# Side-chain preferences of a minibinder against a DUF861 protein

The target is a DUF861 domain-containing protein from Actinomycetes.

Target sequence: MPSVKPASADVKFTPCAYVTAETLIEGDPQEREHTYFARDGFVIGAWEAQPYTEHIDAYPSDEFCTVLRGSVTLTADEGESHTFKAGESFTIEAGWAGTWRVHEPFLKLFAAASPN

Starting minibinder sequence: RLMTMAAVIRSAELSYEEAMELVEGKDPEAEAEVRRQREEFLDLPESEQAERLPEMQQLLIDIMDAQQ

Here is the predicted structure of the unmutated complex.
């Protein structure tokens, strides 16, 4: 049955492992997440981490994010850099390559879709 | 971010490890259920594993919450 549900971060989170030893530059991300919705390459969830830095070769999804706590800096391989903090939203296009740096305990909501 | 299949499998294993740490040697029925959930998940085709990961993780949360 189709439904409407809150996207509240006051929910139970589970461990997850998007970051690998090969992509990790610094820190220990201790990633956890909650999935509100997942269907056919479209996911809506919450994700949290501790301070860390990762290099991403090609982001796997077109994605919208809203930061609920902390801050993150995205620095493209081409050099352009943007920092987002609590209350701000941003997008990432599939294929983006660059550095993802979490500065303090971080929480975001996201909606991610397969580009294909 | 969307998960690769490697990320799906690793995330599932982390969830099992978390649940097993709480129940192993303490609650035989819960321990058996965690092991059964792991076996059932690993027997699924890859496409079903990716789709059902959140459901499986919620079942493990429910088991862990019952320990409180």
């Amino acid at each position: 049955m189709p439904s409407v549900k809150p996207a509240s971060a006051d929910v139970k989170f589970t461990p997850c492992a998007y970051v690998t030893a090969e992509t990790l530059i610094e820190g220990d991300p201790q990633e956890r997440e909650h999935t509100y919705f997942a269907r056919d390459g479209f996911v809506i969830g919450a994700w949290e981490a501790q301070p860390y830095t990762e290099h991403i070769d090609a982001y796997p999804s077109d994605e919208f994010c809203t930061v609920l706590r902390g801050s993150v800096t995205l620095t493209a391989d081409e050099g352009e850099s943007h920092t987002f903090k609590a209350g701000e939203s941003f997008t990432i296009e599939a294929g983006w390559a660059g550095t993802w740096r979490v500065h303090e305990p971080f929480l975001k909501l996201f909606a991610a879709a397969s580009p294909n | 971010r969307l998960m690769t299949m490697a990320a799906v499998i690793r995330s599932a294993e982390l969830s099992y490890e978390e649940a097993m740490e709480l129940v192993e040697g303490k609650d035989p029925e819960a321990e058996a259920e965690v092991r059964r959930q792991r076996e059932e998940f690993l027997d699924l085709p890859e496409s079903e594993q990716a789709e059902r990961l959140p459901e499986m993780q919620q079942l493990l949360i429910d088991i862990m919450d019952a320990q409180q």

All structures and outcomes described here are computed predictions, and none has been checked by experiment.

## The binder's N-terminal loop and first helix

Design 1 introduces Arg1Gln+Leu2Phe into the starting binder, which serves as the baseline. Arg1 forms a salt bridge with target Glu54, lies against Tyr18, Tyr59 and Pro60, and hydrogen-bonds through its backbone to Tyr18 and Glu63. Leu2 contacts target Val43, Ser61 and Ser114, with a backbone hydrogen bond to Ser61. The design comes out far behind in the prediction. No reliable pose emerges, and this pair alone cannot show which mutation is responsible.

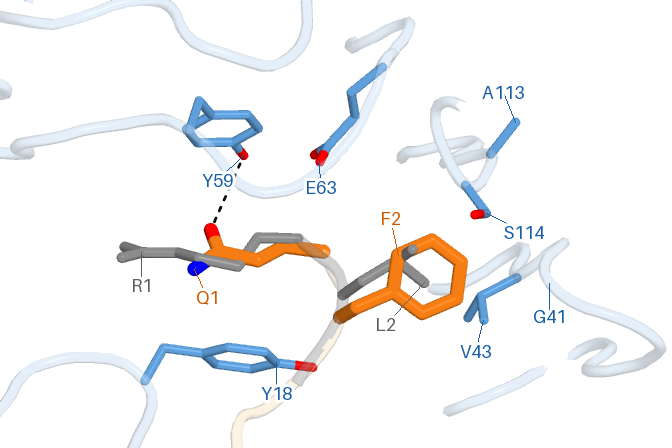
Arg1Gln+Leu2Phe near target Tyr18, Val43, Tyr59 and Glu63, with old side chains in gray, new ones in orange and target residues in blue. In every panel, a dashed line is a polar contact in that particular model; the text follows the consensus of the predictions, so the two can differ.

Design 2, Arg1Glu+Asp65Lys, reverses two binder charges: Arg1 pairs with target Glu54, and Asp65, in helix 3, with target Lys12. The prediction puts it far behind the baseline. Its placement on the target is uncertain, plausibly because two attractive pairs would become repulsive.

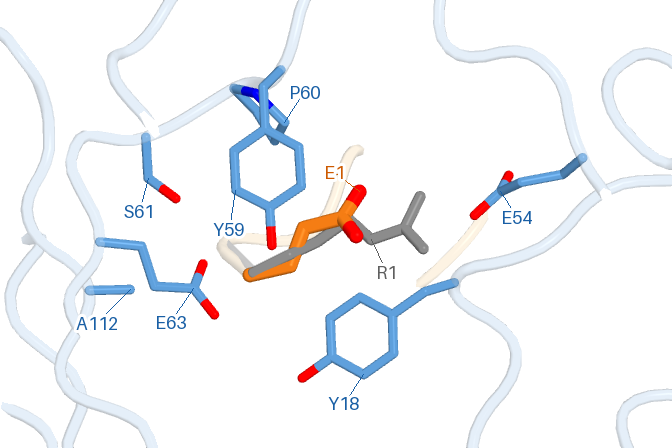
Arg1Glu among target Tyr18, Glu54, Tyr59 and Glu63.

Design 3 carries Leu2Phe alone, replacing the leucine that rests on target Val43, Ser61 and Ser114. It comes out behind. The ring keeps these neighbours and also reaches target Gly41, Pro60, Ala112 and Ala113, while binder Glu18 loses its packing against target Pro15. Accommodating the larger side chain may shift the rest of the binder, so touching more of the target need not mean a better fit.

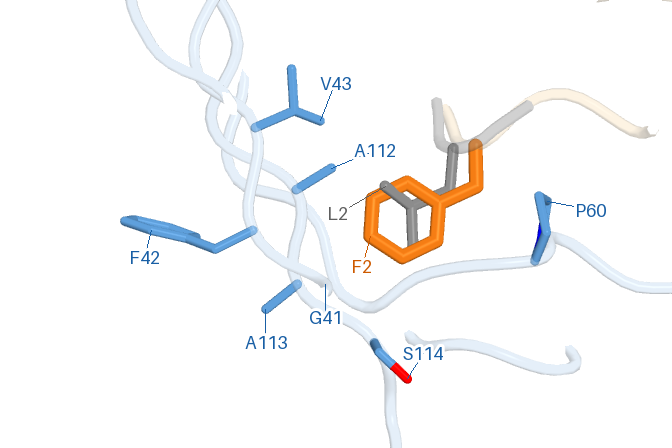
Leu2Phe beside target Gly41, Val43, Pro60 and Ala112.

In design 4, Ala7Val enlarges a helix 1 residue that only grazes target Ala17. This design falls behind the baseline in the prediction. The valine meets target Tyr18, and binder Arg10 gains a hydrogen bond to the backbone of target Ala17, but binder Glu18 and Pro54 no longer pack against target Pro15 and Thr35, respectively. The added bulk may alter how the helices sit.

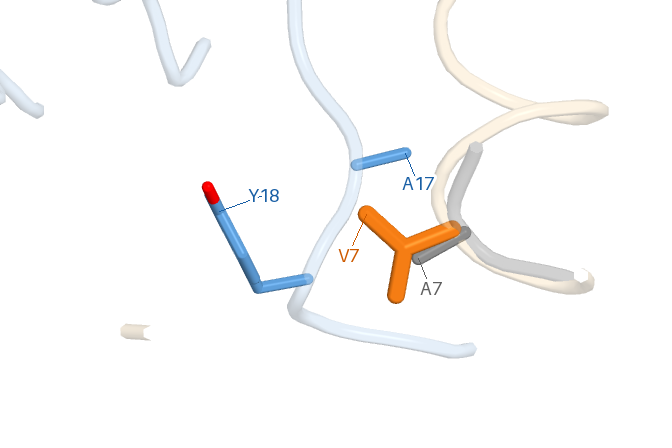
Ala7Val next to target Ala17 and Tyr18.

Design 5 makes two mutations in helix 1, Ser11Asp+Ser15Glu. Ser11 touches target Cys16 and hydrogen-bonds to the backbone of Ala17, while Ser15 brushes target Thr14 and Pro15. The pair comes out far behind, with no dependable model of the complex. One possible reason is that carboxylates pressed against this uncharged stretch would shed water without finding a compensating partner.

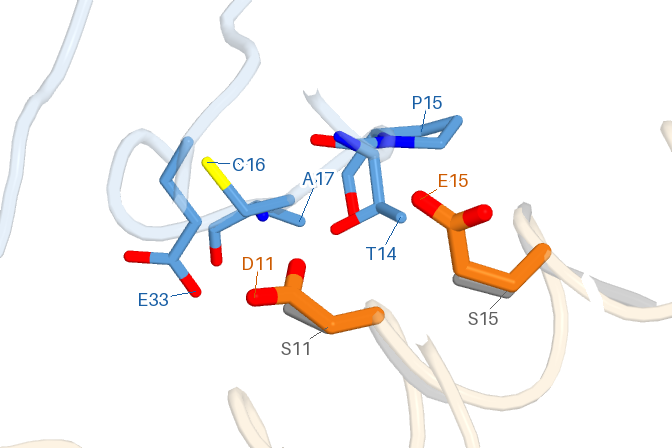
Ser11Asp+Ser15Glu laid onto the earlier design's pose, near target Thr14, Pro15, Cys16 and Ala17.

Design 6, Arg1Met+Leu14Trp, replaces both the arginine paired with target Glu54 and a helix 1 leucine lying on target Pro15. In the prediction it trails the baseline by a wide margin. The binder has no convincing position, so the lost charge and the bulky indole both remain possible causes.

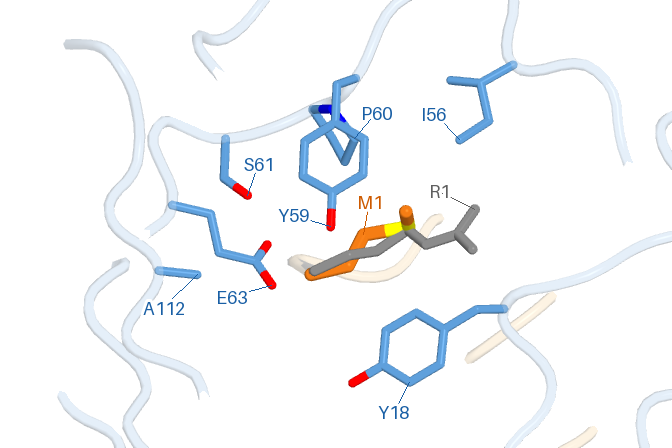
Arg1Met among target Tyr18, Tyr59, Pro60 and Glu63.

Design 7 exchanges two arginines for aliphatic residues through Arg1Ile+Arg10Leu. The first sits among target Tyr18, Glu54 and Tyr59, and the second leans on target Ala17. The result is far behind the baseline, and the pose is unresolved. Removing two positive charges may suit this acidic site poorly, although their contributions cannot be separated.

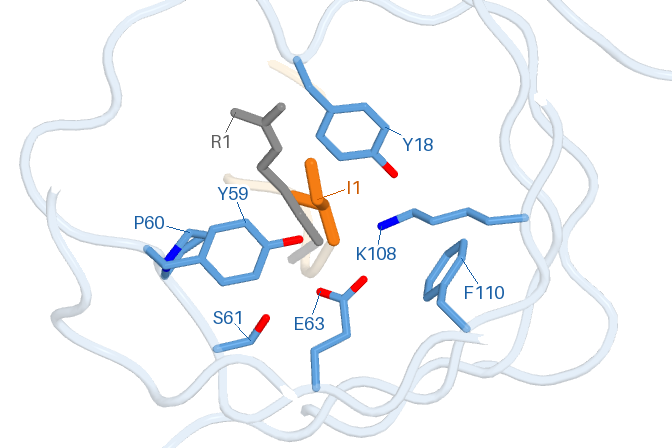
Arg1Ile with target Tyr18, Tyr59, Glu63 and Phe110.

Design 8, Leu2Glu+Met3Phe, alters the leucine beside target Val43, Ser61 and Ser114 and the methionine on target Tyr18. It comes out far behind. Without a trustworthy pose, the cause could be a charge beside the nonpolar valine, a rigid ring crowding the tyrosine, or both.

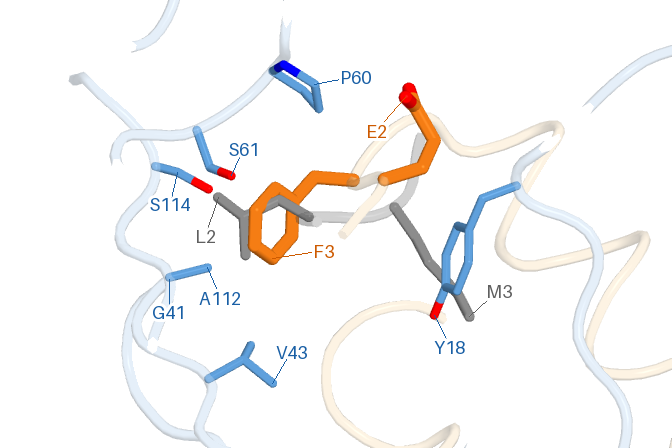
Leu2Glu+Met3Phe near target Tyr18, Val43, Ser61 and Ser114.

Design 9 applies Met3Lys to the same loop methionine, whose only partner is target Tyr18. It comes out ahead in the prediction and becomes the baseline. The lysine still lies along target Tyr18, now hydrogen-bonds to it, and forms a salt bridge with target Glu33, to which binder Gln57 also gains a hydrogen bond. Its hydrocarbon stem probably stands in for methionine while its amine engages polar groups that methionine leaves unused.

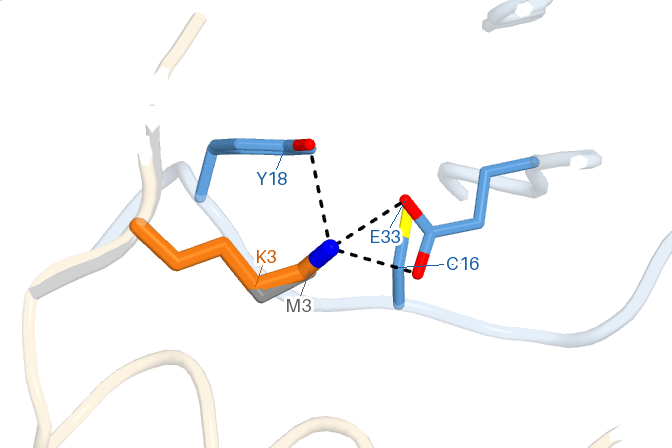
Met3Lys beside target Cys16, Tyr18 and Glu33.

## The first and third helices

Design 10 adds Ser11Thr+Met64Gln to the baseline carrying Lys3. Ser11 contacts target Cys16 and the backbone of Ala17, whereas Met64, in helix 3, has no consistent partner on the target. The prediction places the design ahead, and both mutations are kept.

Thr11 preserves the serine's interactions, and Gln64 lies against target Lys12 and hydrogen-bonds to the backbone of Phe13. Binder Leu60 now touches target Thr14, and binder Glu51 is no longer near the like-charged target Asp40, though binder Pro54 loses contact with target Thr35. The glutamine's new hydrogen bond is an appealing explanation, but neither mutation is examined alone.

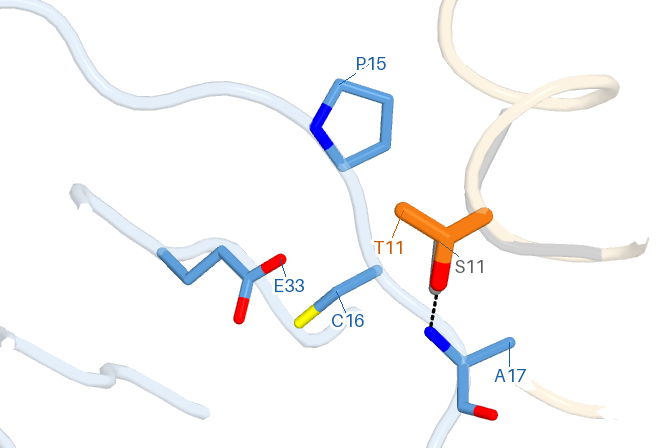
Ser11Thr near target Pro15, Cys16 and Ala17.

Design 11, Val8Lys+Met56Ala, changes one residue in helix 1 and one in helix 3, neither in regular contact with the target. It comes out ahead and is carried forward as the baseline. The new side chains likewise make no lasting contact, and binder Gln57 loses its hydrogen bond to target Thr14. The contacts do not explain the gain.

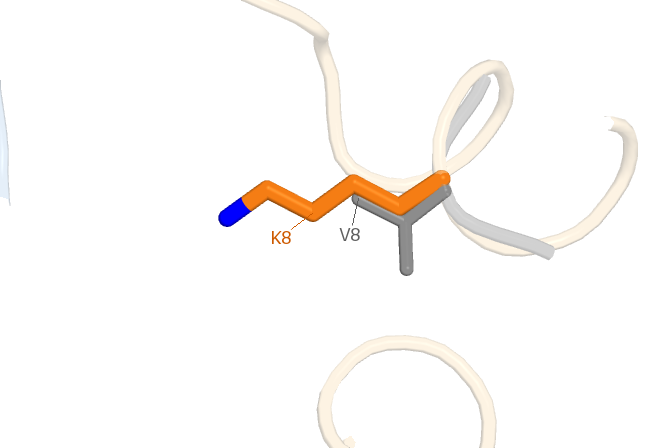
Val8Lys, with no target residue close enough to be drawn.

## The N-terminal loop and the helical contacts

Design 12, Arg1Tyr, puts an aromatic ring in place of the arginine that lies against target Tyr18, Tyr59 and Pro60 and pairs with Glu54. It lands far behind the baseline in the prediction. The tyrosine sits instead by target Gly41 and Ser114, and binder Leu2 loses its contacts with both of these and with target Ser61. The ring appears to settle where the leucine would lie, disrupting two positions at once.

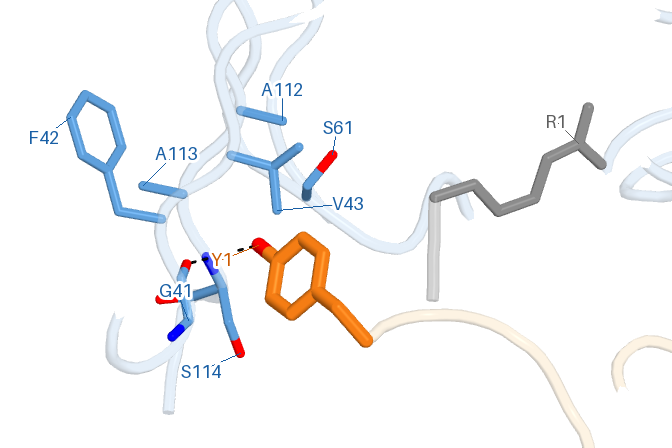
Arg1Tyr, with the old binder laid onto the new pose, near target Gly41, Val43 and Ser114.

Design 13 introduces Ser15Val+Glu18Gln in helix 1. Ser15 scarcely reaches target Pro15, while Glu18 rests on that proline and forms a salt bridge with target Arg32. The design comes out about level with the baseline, which is retained. Both new side chains touch the proline, and Gln18 hydrogen-bonds to target Arg32. Binder Arg10 trades its packing against target Ala17 for a hydrogen bond to that residue's backbone. Either the salt bridge is dispensable, or the other changes may offset its loss.

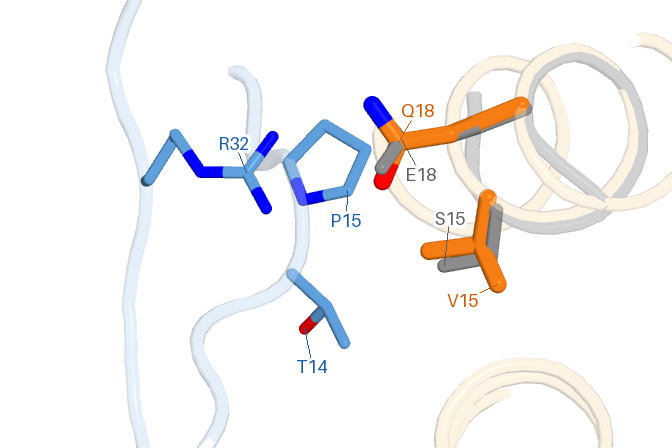
Ser15Val+Glu18Gln beside target Thr14, Pro15 and Arg32.

Design 14 carries Arg1Leu, replacing the residue that bridges to target Glu54 and bonds through its backbone to target Tyr18 and Glu63. The prediction puts it behind the baseline. Leucine preserves those backbone bonds and the packing against target Tyr18, Tyr59 and Pro60, giving up only the salt bridge. This is the clearest indication that the arginine's charge contributes to predicted binding, and the preserved contacts may explain why leucine costs less than tyrosine.

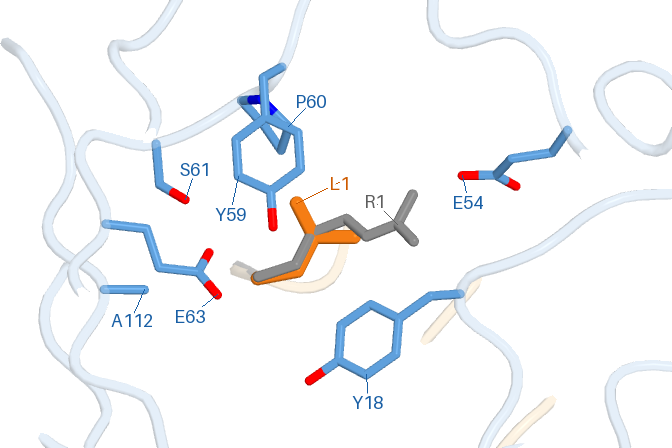
Arg1Leu among target Tyr18, Glu54, Tyr59 and Pro60.

Design 15, Lys3Arg+Gln68Leu, changes both ends of the binder. Lys3 engages target Tyr18 and Glu33, and the C-terminal Gln68 makes glancing contact with target Lys12. The design comes out far behind. Arg3 reproduces the lysine's interactions, and Leu68 has no stable partner. However, binder Arg1 loses its contact with target Pro60 and its backbone bond to Glu63, and binder Leu2 parts from target Gly41. The larger guanidinium group may displace the loop, although an effect of Gln68Leu cannot be excluded.

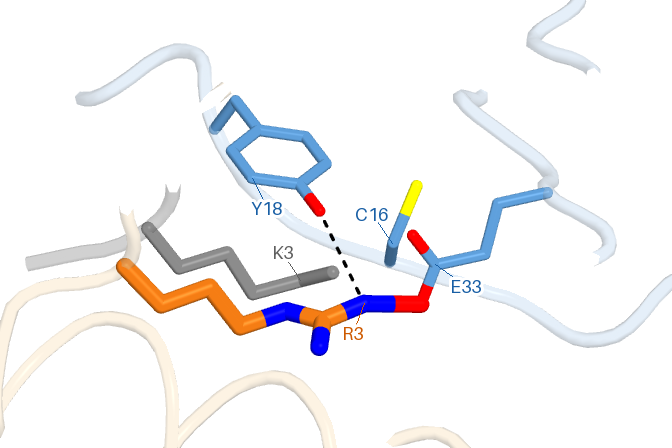
Lys3Arg beside target Cys16, Tyr18 and Glu33.

In design 16, Leu2Ala shortens a side chain that in this baseline spans target Gly41, Val43, Ser61, Ala112 and Ser114. The prediction leaves it far behind. Alanine touches only target Pro60 and is probably too small to cover the leucine's patch. Together with the phenylalanine result, this suggests a preference for intermediate size.

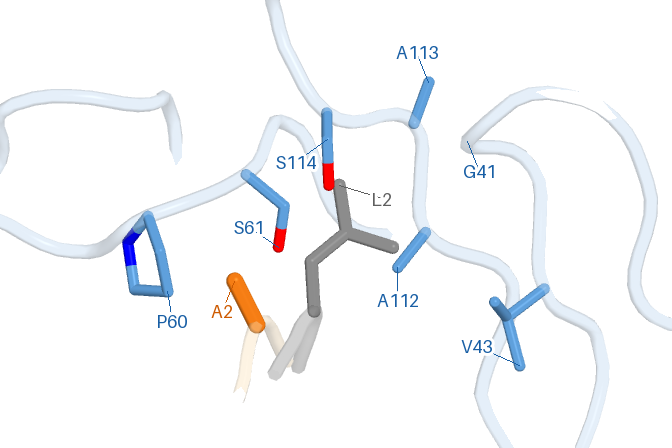
Leu2Ala near target Val43, Pro60, Ser61 and Ala112.

Design 17 applies Ile61Gln to a helix 3 residue that sits against target Thr14. It comes out behind the baseline. The glutamine only skims the threonine, suggesting that a branched, nonpolar side chain fits there better than a flexible, polar one.

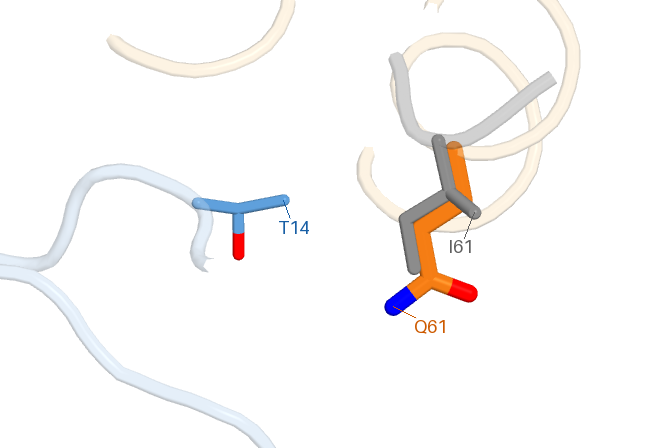
Ile61Gln next to target Thr14.

## The interface as a whole

The best binder overall is design 11, which carries Met3Lys+Val8Lys+Ser11Thr+Met56Ala+Met64Gln. It comes out far ahead of the starting binder in the prediction, and its interface is modelled with confidence.

Final sequence: RLKTMAAKIRTAELSYEEAMELVEGKDPEAEAEVRRQREEFLDLPESEQAERLPEAQQLLIDIQDAQQ

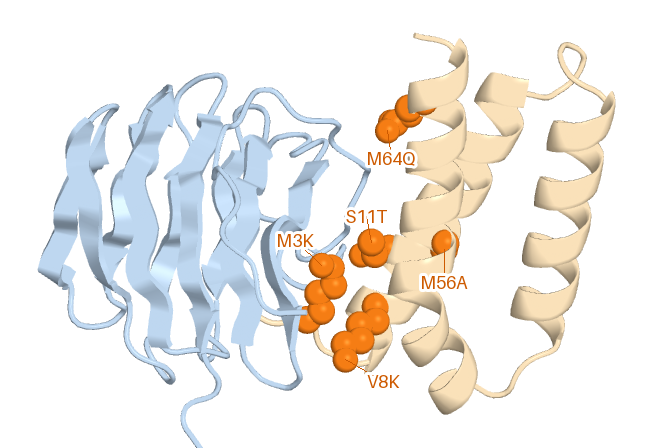
The whole final complex, with the target in pale blue, the binder in pale orange and the side chains that differ from the start as orange spheres.

The predictions favor a binder anchored by its first three residues. Position 1 does best with arginine, which combines packing against target Tyr18, Tyr59 and Pro60 with a salt bridge to Glu54. Position 2 prefers a medium-sized hydrophobic side chain, leucine, over target Val43 and Ala112. Position 3 does best with lysine, which reaches both target Tyr18 and Glu33.

Along the helices, the favored binder follows the target loop from Lys12 to Ala17. Binder Leu14, Leu60 and Ile61 supply nonpolar packing, Thr11 and Gln64 hydrogen-bond to the loop's backbone, and Asp65 pairs with target Lys12. Binder position 18 meets target Arg32 as glutamate and tolerates glutamine, at least alongside Ser15Val. Both Ser11Thr+Met64Gln and Val8Lys+Met56Ala are supported only as pairs, the latter without an evident structural reason.

The predictions disfavor replacing binder Arg1, changing Leu2 to alanine or phenylalanine, enlarging Ala7 to valine and exchanging Ile61 for glutamine. Paired mutations suggest, less firmly, avoiding acidic residues at binder positions 2, 11 and 15 and bulkier ones at position 3. Overall, they favor added polar contacts that leave the N-terminal loop seated as it is.